# Reading a Nanobody Interface, One Mutation at a Time

The target is a Peptidase C51 domain-containing protein from Psychrobacter, and the binder is a nanobody; residues are numbered sequentially along each chain.

Target sequence: MSYEQHQQQASRVPDRNSAPAIAAANASRVALSRSSGYCARYVRKALQSAGYKFTPNPSAYQYASRGTLAQAGFTKISNDMEPQVGDVVVYNRTSSRPHGHIQIFDGNDWVSDFRQNSISPYSGTYSYTTWRDSQYVDDASDRGIYLAMADK

Starting nanobody, the first current lead: EVQLQASGGGLVQAGGSLRLSCAASGSVTRIWETAWYRQSPGKERELVAKSYFRRTTYADSVKGRFTISNDAAKNTVDLQMNSLKPEDTAVYYCNAIVVIKLGDTSILSEVWGQGTQVTVSS

The predicted pose of the binder on its target:
């Protein structure tokens, strides 16, 4: 099996020294065993420690609704995409969870203020968005949902 | 509206096998996680098996005897139960975390199936 065959299958995957990998590793290192209610603070610190620049929000859902992740250099991608290290998911608010939720993928788990045993941090139904560092959006297919919808 | 339909329960002698199946219907575009739970009379519902990304997790009492598997093409999750014991008698429920497309938006939803009775006679 040649080195070149592996490159074709793994193009644009973040390496260990990339910002998304550093953010994910930092989040994973400090994650608690159970929720503290401070998911936005934990993910913010992880992103900032990896060099992402943005105006912080007090509530998790605002990282999507106020364009904060876009400001930081993330692109919204399809919610159906296979998770990649450094991907960020933002859950919209609900009546019972007025701040929403935010989490980052470390390659194995979704991590917020705690290591989650599920993509969903709590029971129920939530609208959500998935975000990837724009430098690691593979090709038009990752962005194609937005570009196609925008062009139409 | 998404529904999970569990099937495959029944009466079986100790040492026997059963295969439970759980099918998702509705506007499901992706299944992120699947699980089987069970509840015996007088006890709390307990996790039996869970599939989460590339990992599976089993309750200690069923390890080596039960296997969870998925068929993404059919949107089903199965639980193969071998070497059944009377203490496996319970109502079994499937559970999934799914993506539902609602017009231009996608939502994440936890969905439960109806229970299916498994009875293991000694």
């Amino acid at each position: 099996m040649s080195y070149e065959q592996h490159q074709q299958q793994a193009s644009r995957v973040p390496d260990r020294n990339s910002a998304p990998a550093i953010a994910a590793a930092n989040a994973s290192r400090v994650a608690l065993s159970r929720s503290s209610g401070y998911c936005a603070r934990y993910v913010r610190k992880a992103l900032q420690s990896a060099g992402y620049k943005f105006t912080p929000n007090p509530s998790a859902y605002q990282y999507a609704s106020r364009g904060t992740l876009a400001q930081a250099g993330f692109t919204k991608i399809s919610n159906d995409m296979e998770p990649q290290v450094g991907d960020v998911v933002v859950y919209n608010r609900t009546s019972s969870r007025p701040h929403g939720h935010i989490q980052i993928f470390d390659g194995n788990d979704w991590v917020s203020d705690f290591r989650q045993n599920s993509i969903s941090p709590y029971s129920g139904t939530y609208s959500y968005t998935t975000w990837r560092d724009s430098q690691y959006v593979d090709d038009a297919s990752d962005r194609g949902i937005y570009l196609a919808m925008a062009d139409k | 509206e998404v529904q999970l339909q569990a099937s495959g329960g029944g009466l079986v002698q100790a040492g026997g096998s059963l295969r439970l199946s759980c099918a998702a219907s509705g506007s499901v575009t992706r299944i992120w996680e699947t699980a089987w739970y069970r509840q015996s009379p007088g006890k709390e519902r307990e996790l039996v098996a869970k599939s989460y990304f590339r990992r599976t997790t089993y309750a200690d009492s069923v390890k080596g005897r039960f296997t969870i598997s998925n068929d993404a093409a059919k949107n089903t999750v199965d639980l193969q139960m071998n070497s059944l014991k009377p203490e496996d008698t319970a109502v079994y429920y499937c559970n999934a975390i799914v993506v539902i497309k609602l017009g231009d938006t996608s939502i994440l939803s936890e969905v439960w199936g109806q229970g299916t009775q498994v009875t293991v006679s000694s």

Every structure and every binding outcome here is a calculated result, not a laboratory measurement.

## CDR3 and CDR2 over the target's strands

The first candidate carries S106T + L108K, both in CDR3. The pair is predicted to destabilize the complex severely, so the current lead stays as it is. In the lead, binder Ser106 touches target Asn79. Binder Leu108 sits against Tyr91, Ile119, Ser120 and Tyr128 of the target, and its backbone pairs with that of Tyr126. With both mutations in place, neither residue can be positioned reliably. A likely reason is that lysine brings a charge to a largely nonpolar contact, though the pair doesn't separate the two effects.

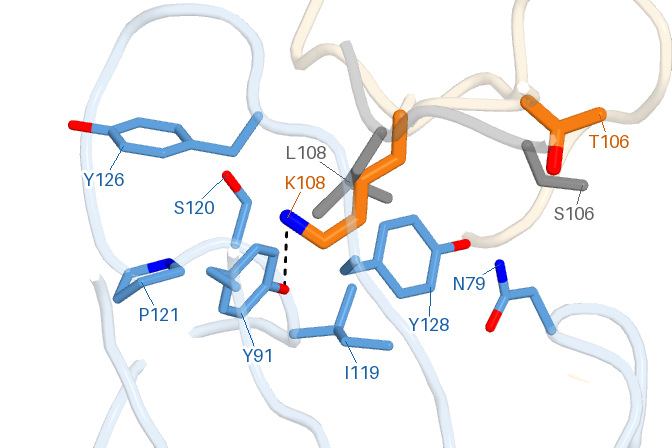
Close-up of S106T + L108K near target residues Asn79, Tyr91, Ile119, Ser120, Tyr126 and Tyr128, with the old side chains gray, the new ones orange and the target blue. Only one of the repeated predictions is pictured each time, with dashes for its possible hydrogen bonds; the text goes by what most predictions agree on, which may be fewer bonds.

The next candidate combines K50I in CDR2 with L108K in CDR3. It is strongly disfavored by the calculation, and the current lead is kept. Binder Lys50 normally hydrogen-bonds to the backbone of target Asn117, a bond that isoleucine's nonpolar side chain cannot make. The new residues have no dependable placement at either position. L108K is common to both candidates so far, but each time it has a partner, so the blame remains shared.

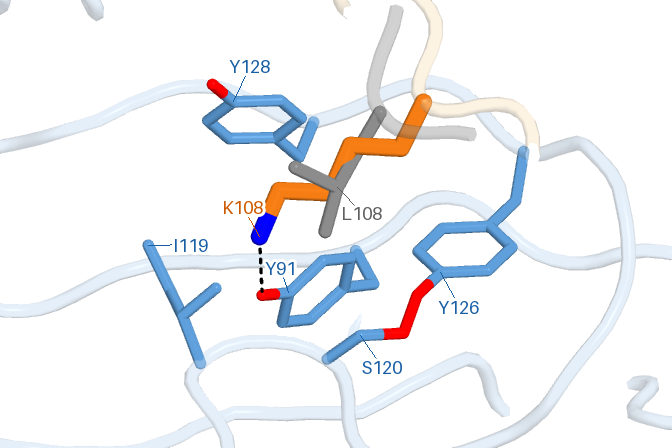
Close-up of L108K near target residues Tyr91, Ile119, Ser120, Tyr126 and Tyr128.

## CDR1 and CDR2 beside the acidic loop

T29K + F53W changes one residue in CDR1 and one in CDR2. The calculation finds almost no difference, and the current lead carries on without them. Binder Thr29 starts with a hydrogen bond to target Asp80; Lys29 replaces it with a salt bridge to the same residue, as opposite charges allow. Phe53 lies against Pro83, Phe105 and Trp110 of the target, while Trp53 keeps the first two, gives up Trp110 and reaches Glu82. The contacts are rearranged, with no clear net gain.

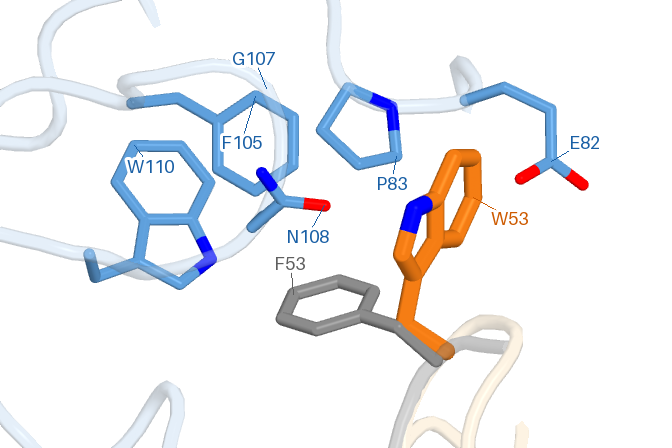
Close-up of F53W near target residues Glu82, Pro83, Phe105 and Trp110.

## Along the CDR3 loop

T105E is a single mutation in CDR3, and it is predicted to leave stability about where it was. The current lead does not change. Thr105 has no lasting contact with the target, whereas Glu105 rests against target Ser127. One new contact at the surface seems to be worth little here.

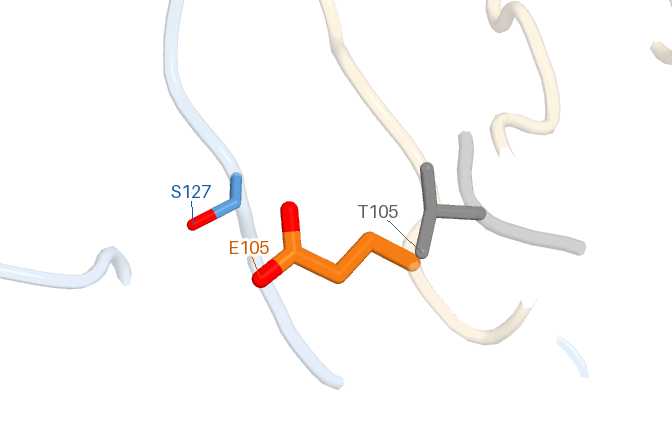
Close-up of T105E near target residue Ser127.

L108K + S109F alters two neighbors in CDR3. This candidate is predicted to destabilize the complex severely and is set aside. Besides the Leu108 contacts already described, the lead has binder Ser109 touching target Thr125 and hydrogen-bonding to it. Phenylalanine cannot make that side-chain hydrogen bond and is much bulkier. Neither new residue settles into a trustworthy position, and the pair cannot show which mutation does more harm.

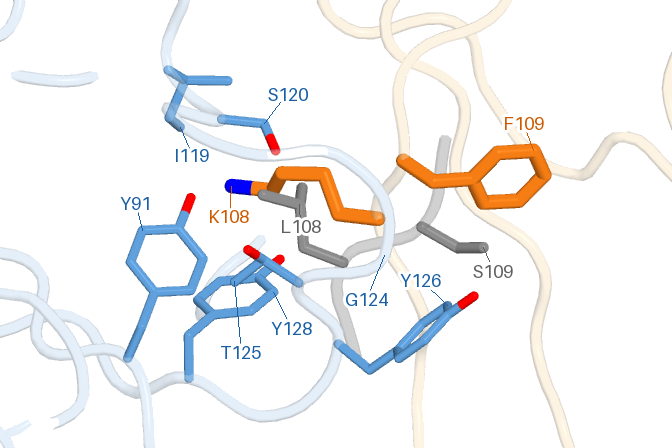
Close-up of L108K + S109F near target residues Tyr91, Ile119, Ser120, Thr125, Tyr126 and Tyr128.

## CDR2 positions 52 and 53

Y52D replaces a large aromatic residue in CDR2 with a small acid. The outcome is calculated to be much the same, and the current lead is retained. Tyr52 lies against Asn117 and Ser118 of the target; Asp52 has no stable contact there. Elsewhere, binder Arg54 gains a contact with target Phe105. The original tyrosine contact therefore appears to contribute little.

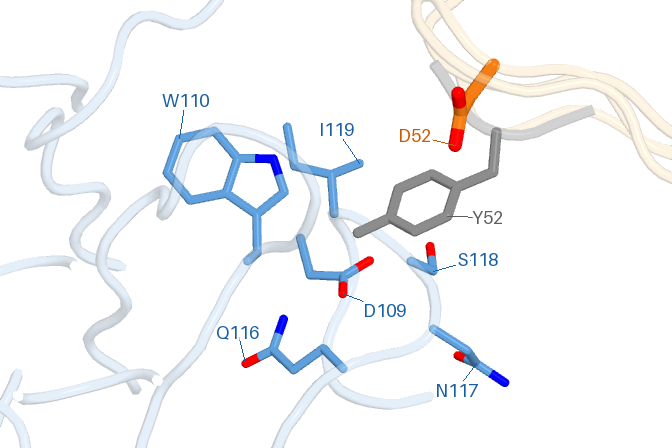
Close-up of Y52D near target residues Asn117 and Ser118.

Y52Q + F53Y changes the same position together with its neighbor. The pair is favored by the calculation, and both mutations are carried forward in a new current lead. Gln52 exchanges the tyrosine's contacts for a hydrogen bond to the backbone of target Asn117. Tyr53 still rests against Pro83 and Phe105, loses Trp110, and adds a hydrogen bond to the backbone of Pro83. Binder Ser106 also gains a hydrogen bond to Asn79 and backbone pairing with Tyr128. Added polar contacts may explain the improvement, but the two mutations were not separated.

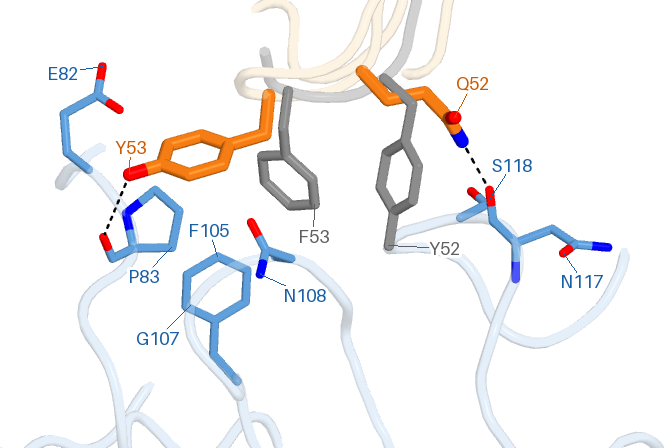
Close-up of Y52Q + F53Y near target residues Pro83, Phe105, Asn117 and Ser118.

## The end of CDR3 and the charged positions

E110Q, near the end of CDR3, removes a negative charge. It is predicted to have little effect, so the lead keeps Glu110. The glutamate makes only marginal contact with target Gly124, while Gln110 pairs with it backbone to backbone. Binder Tyr53 also picks up a contact with Glu82. These small gains do not amount to a clear improvement, and the charge at 110 seems to matter little.

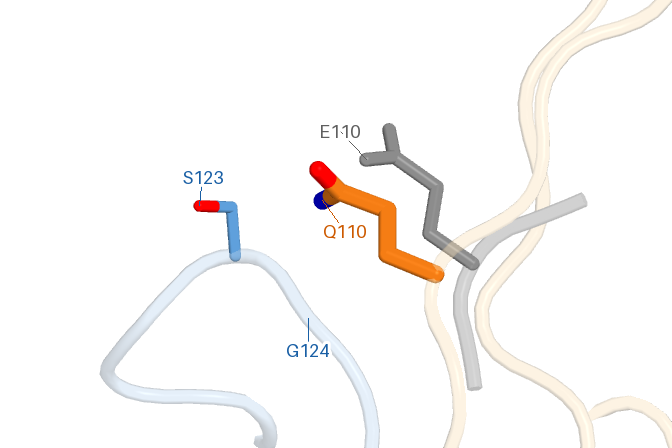
Close-up of E110Q near target residues Ser123 and Gly124.

R30E reverses the charge of a CDR1 residue. It is strongly disfavored by the calculation, and the lead keeps Arg30. That arginine hydrogen-bonds to the backbone of target Asp80 and forms a salt bridge with Glu82. No reliable position emerges for Glu30. The probable cause is electrostatic: a negative side chain would face two negative target residues.

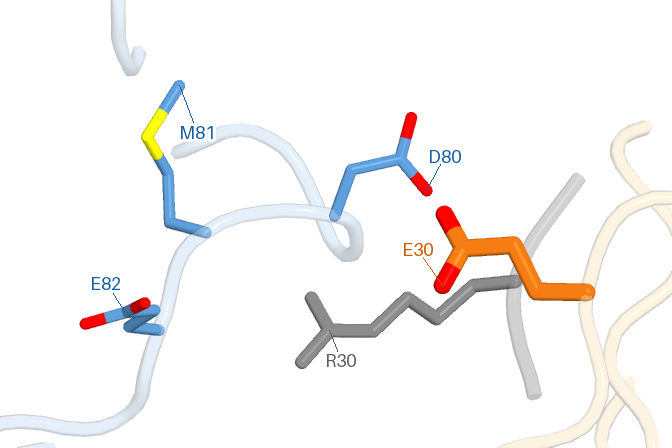
Close-up of R30E near target residues Asp80, Met81 and Glu82.

R55L takes a positive charge out of CDR2. The mutation is predicted to destabilize the complex, and the lead stays unchanged. Arg55 forms a salt bridge with target Asp109, but Leu55 has no steady contact with the target. Leucine is uncharged, so the loss of that ionic contact is the likely explanation.

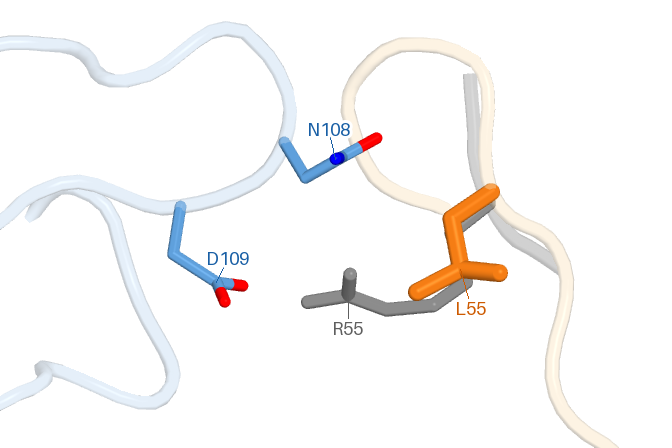
Close-up of R55L near target residues Asn108 and Asp109.

E33R reverses a charge in CDR1, this time from negative to positive. The calculation predicts severe destabilization, and Glu33 remains in the lead. Glu33 touches Ser118 and Ile119 of the target, with hydrogen bonds to Ser118 and to the backbone of Ile119. Arg33 cannot be placed with any certainty. Its greater length and opposite charge probably do not suit a site that fits glutamate.

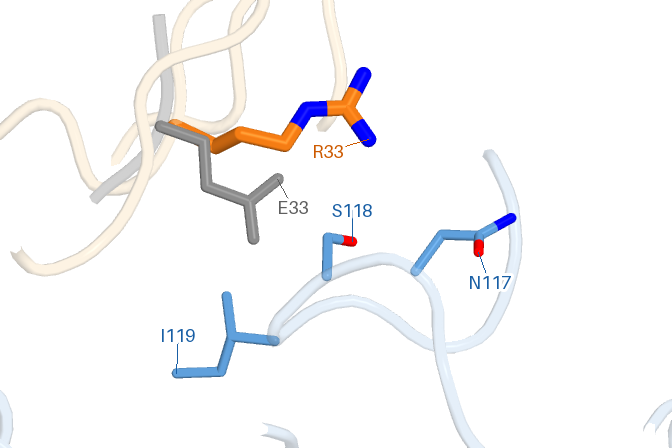
Close-up of E33R near target residues Asn117, Ser118 and Ile119.

## Side-chain shape and charge at 108 and 55

L108I swaps one nonpolar side chain in CDR3 for another of the same size. The complex is predicted to be about equally stable, and the lead keeps Leu108. Ile108 retains Tyr91, Ile119 and Tyr128, trades contact with Ser120 for contact with Tyr126, and preserves the backbone pairing with Tyr126. Binder Thr29 loses its hydrogen bond to Asp80. Similar size and polarity plausibly account for the tolerance.

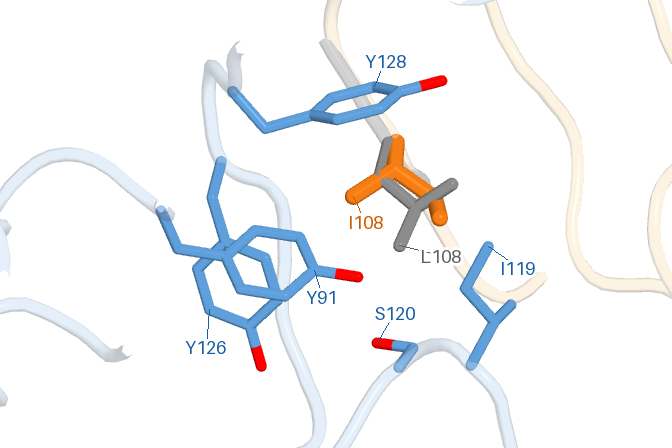
Close-up of L108I near target residues Tyr91, Ile119, Ser120, Tyr126 and Tyr128.

R55K keeps a positive charge in CDR2. This mutation is calculated to be neutral, and the lead retains Arg55. Lys55 forms the same salt bridge with target Asp109. Set beside R55L, the result suggests that charge matters more here than the exact side chain.

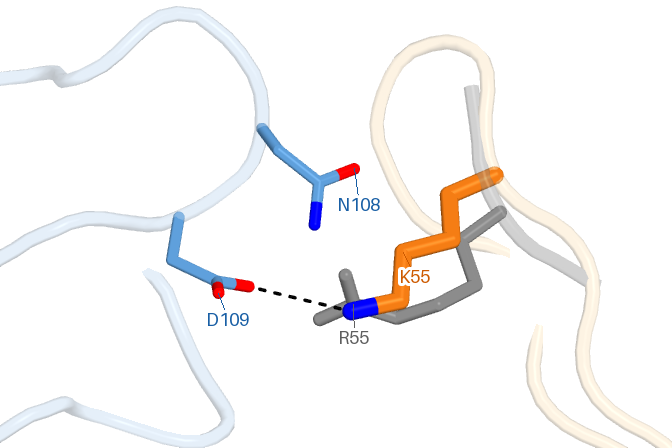
Close-up of R55K near target residues Asn108 and Asp109.

## CDR3 position 106 and its surroundings

S106G strips a CDR3 residue of its side chain. It is predicted to stabilize the complex, and the lead now carries Gly106 as well as Gln52 and Tyr53. Ser106's contact and hydrogen bond with target Asn79 disappear, but backbone pairing with Tyr128 remains. Elsewhere, binder Arg30 and Trp32 now touch Asp80, and Arg55 hydrogen-bonds to the backbone of Asn108; Thr29 loses its bond to Asp80, and Ile107 its contact with Thr125. The serine side chain seems dispensable, although these mixed changes do not fully explain the gain.

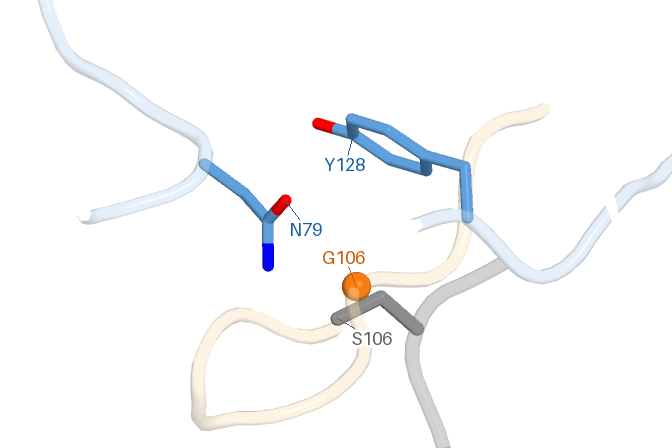
Close-up of S106G near target residues Asn79 and Tyr128.

I97F + I107D alters two nonpolar CDR3 residues. The pair is predicted to destabilize the complex, and neither mutation enters the lead. Phe97 keeps target Ser120 and adds Ser118 and Ile119, while Asp107 exchanges Ser127 for Thr125. Binder Trp32 loses Ile119 but reaches Met81 and Glu82, Tyr53 gains Trp110, Glu33 loses its hydrogen bond to Ser118, and Glu110 loses its backbone pairing with Gly124. The lost hydrogen bonds may contribute, but the pair leaves responsibility unresolved.

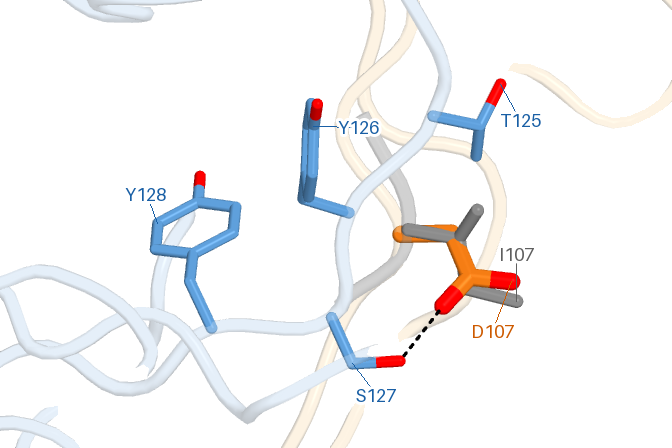
Close-up of I107D near target residues Thr125, Tyr126, Ser127 and Tyr128.

## CDR1 position 30 with CDR3 position 105

R30K + T105E joins a charge-preserving mutation in CDR1 to a new acid in CDR3. The combination is favored by the calculation, and both mutations join the lead. Arg30 had been touching target Asp80 and forming a salt bridge with it; Lys30 keeps the contact and hydrogen-bonds to the Asp80 backbone instead. Position 105 shifts from Ser127 to Thr129. T105E was neutral alone in an earlier lead, and R30K was not tried by itself, so the gain belongs to the pair. The contacts do not clearly explain it.

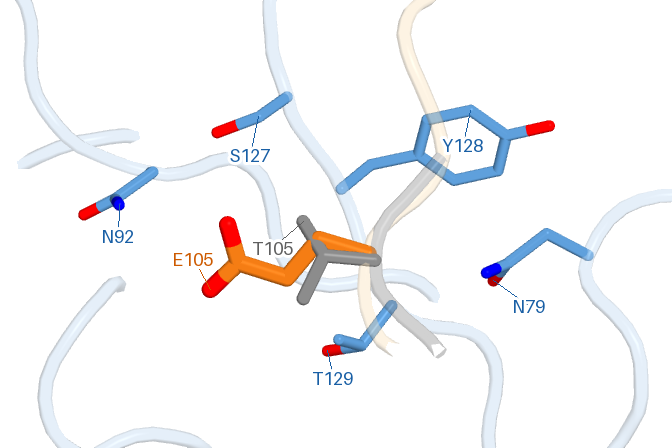
Close-up of T105E near target residues Ser127, Tyr128 and Thr129.

## The resulting complex

The overall best design is this lead, with R30K + Y52Q + F53Y + T105E + S106G relative to the start. Together they are predicted to stabilize the complex by a large margin.

Best nanobody: EVQLQASGGGLVQAGGSLRLSCAASGSVTKIWETAWYRQSPGKERELVAKSQYRRTTYADSVKGRFTISNDAAKNTVDLQMNSLKPEDTAVYYCNAIVVIKLGDEGILSEVWGQGTQVTVSS

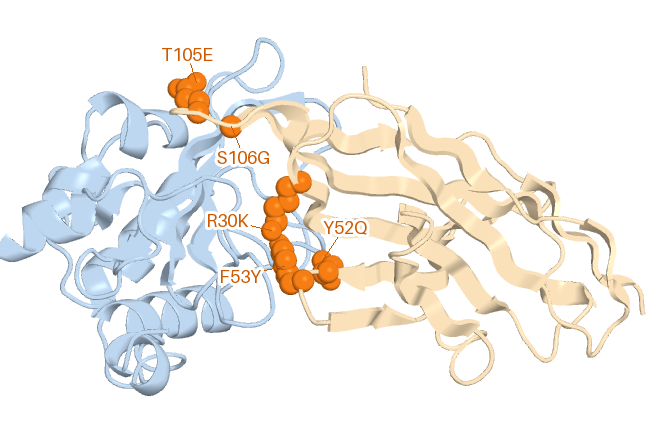
The whole final complex, with the target pale blue, the binder pale orange and the side chains that differ from the start shown as orange spheres.

## What this target wants from a binder

The predictions favor positive side chains facing the target's acidic residues. At 55, arginine and lysine perform alike and leucine does worse. At 30, arginine works, lysine belongs to an improved pair, and glutamate is strongly disfavored. Position 33 is the counterexample: glutamate suits Ser118 and Ile119, and arginine there is best avoided.

Position 108 accepts leucine or isoleucine. Lysine appears only in severely disfavored pairs, which is a warning rather than an isolated verdict. At 106, glycine is favored over serine, with backbone pairing to Tyr128 retained.

Position 53 accommodates aromatic residues, though tryptophan and tyrosine were tried only alongside other mutations. Position 52 is tolerant: aspartate is neutral, and glutamine belongs to an improved pair. Glutamate at 105 is neutral alone and part of another favorable pair, while 110 accepts glutamate or glutamine.

Other evidence is thinner. K50I, S109F, I97F and I107D occur only in disfavored pairs, so keeping the original residues is the cautious choice. Trp32 and Arg54 make several contacts in the final model, but neither was varied, so their importance is untested.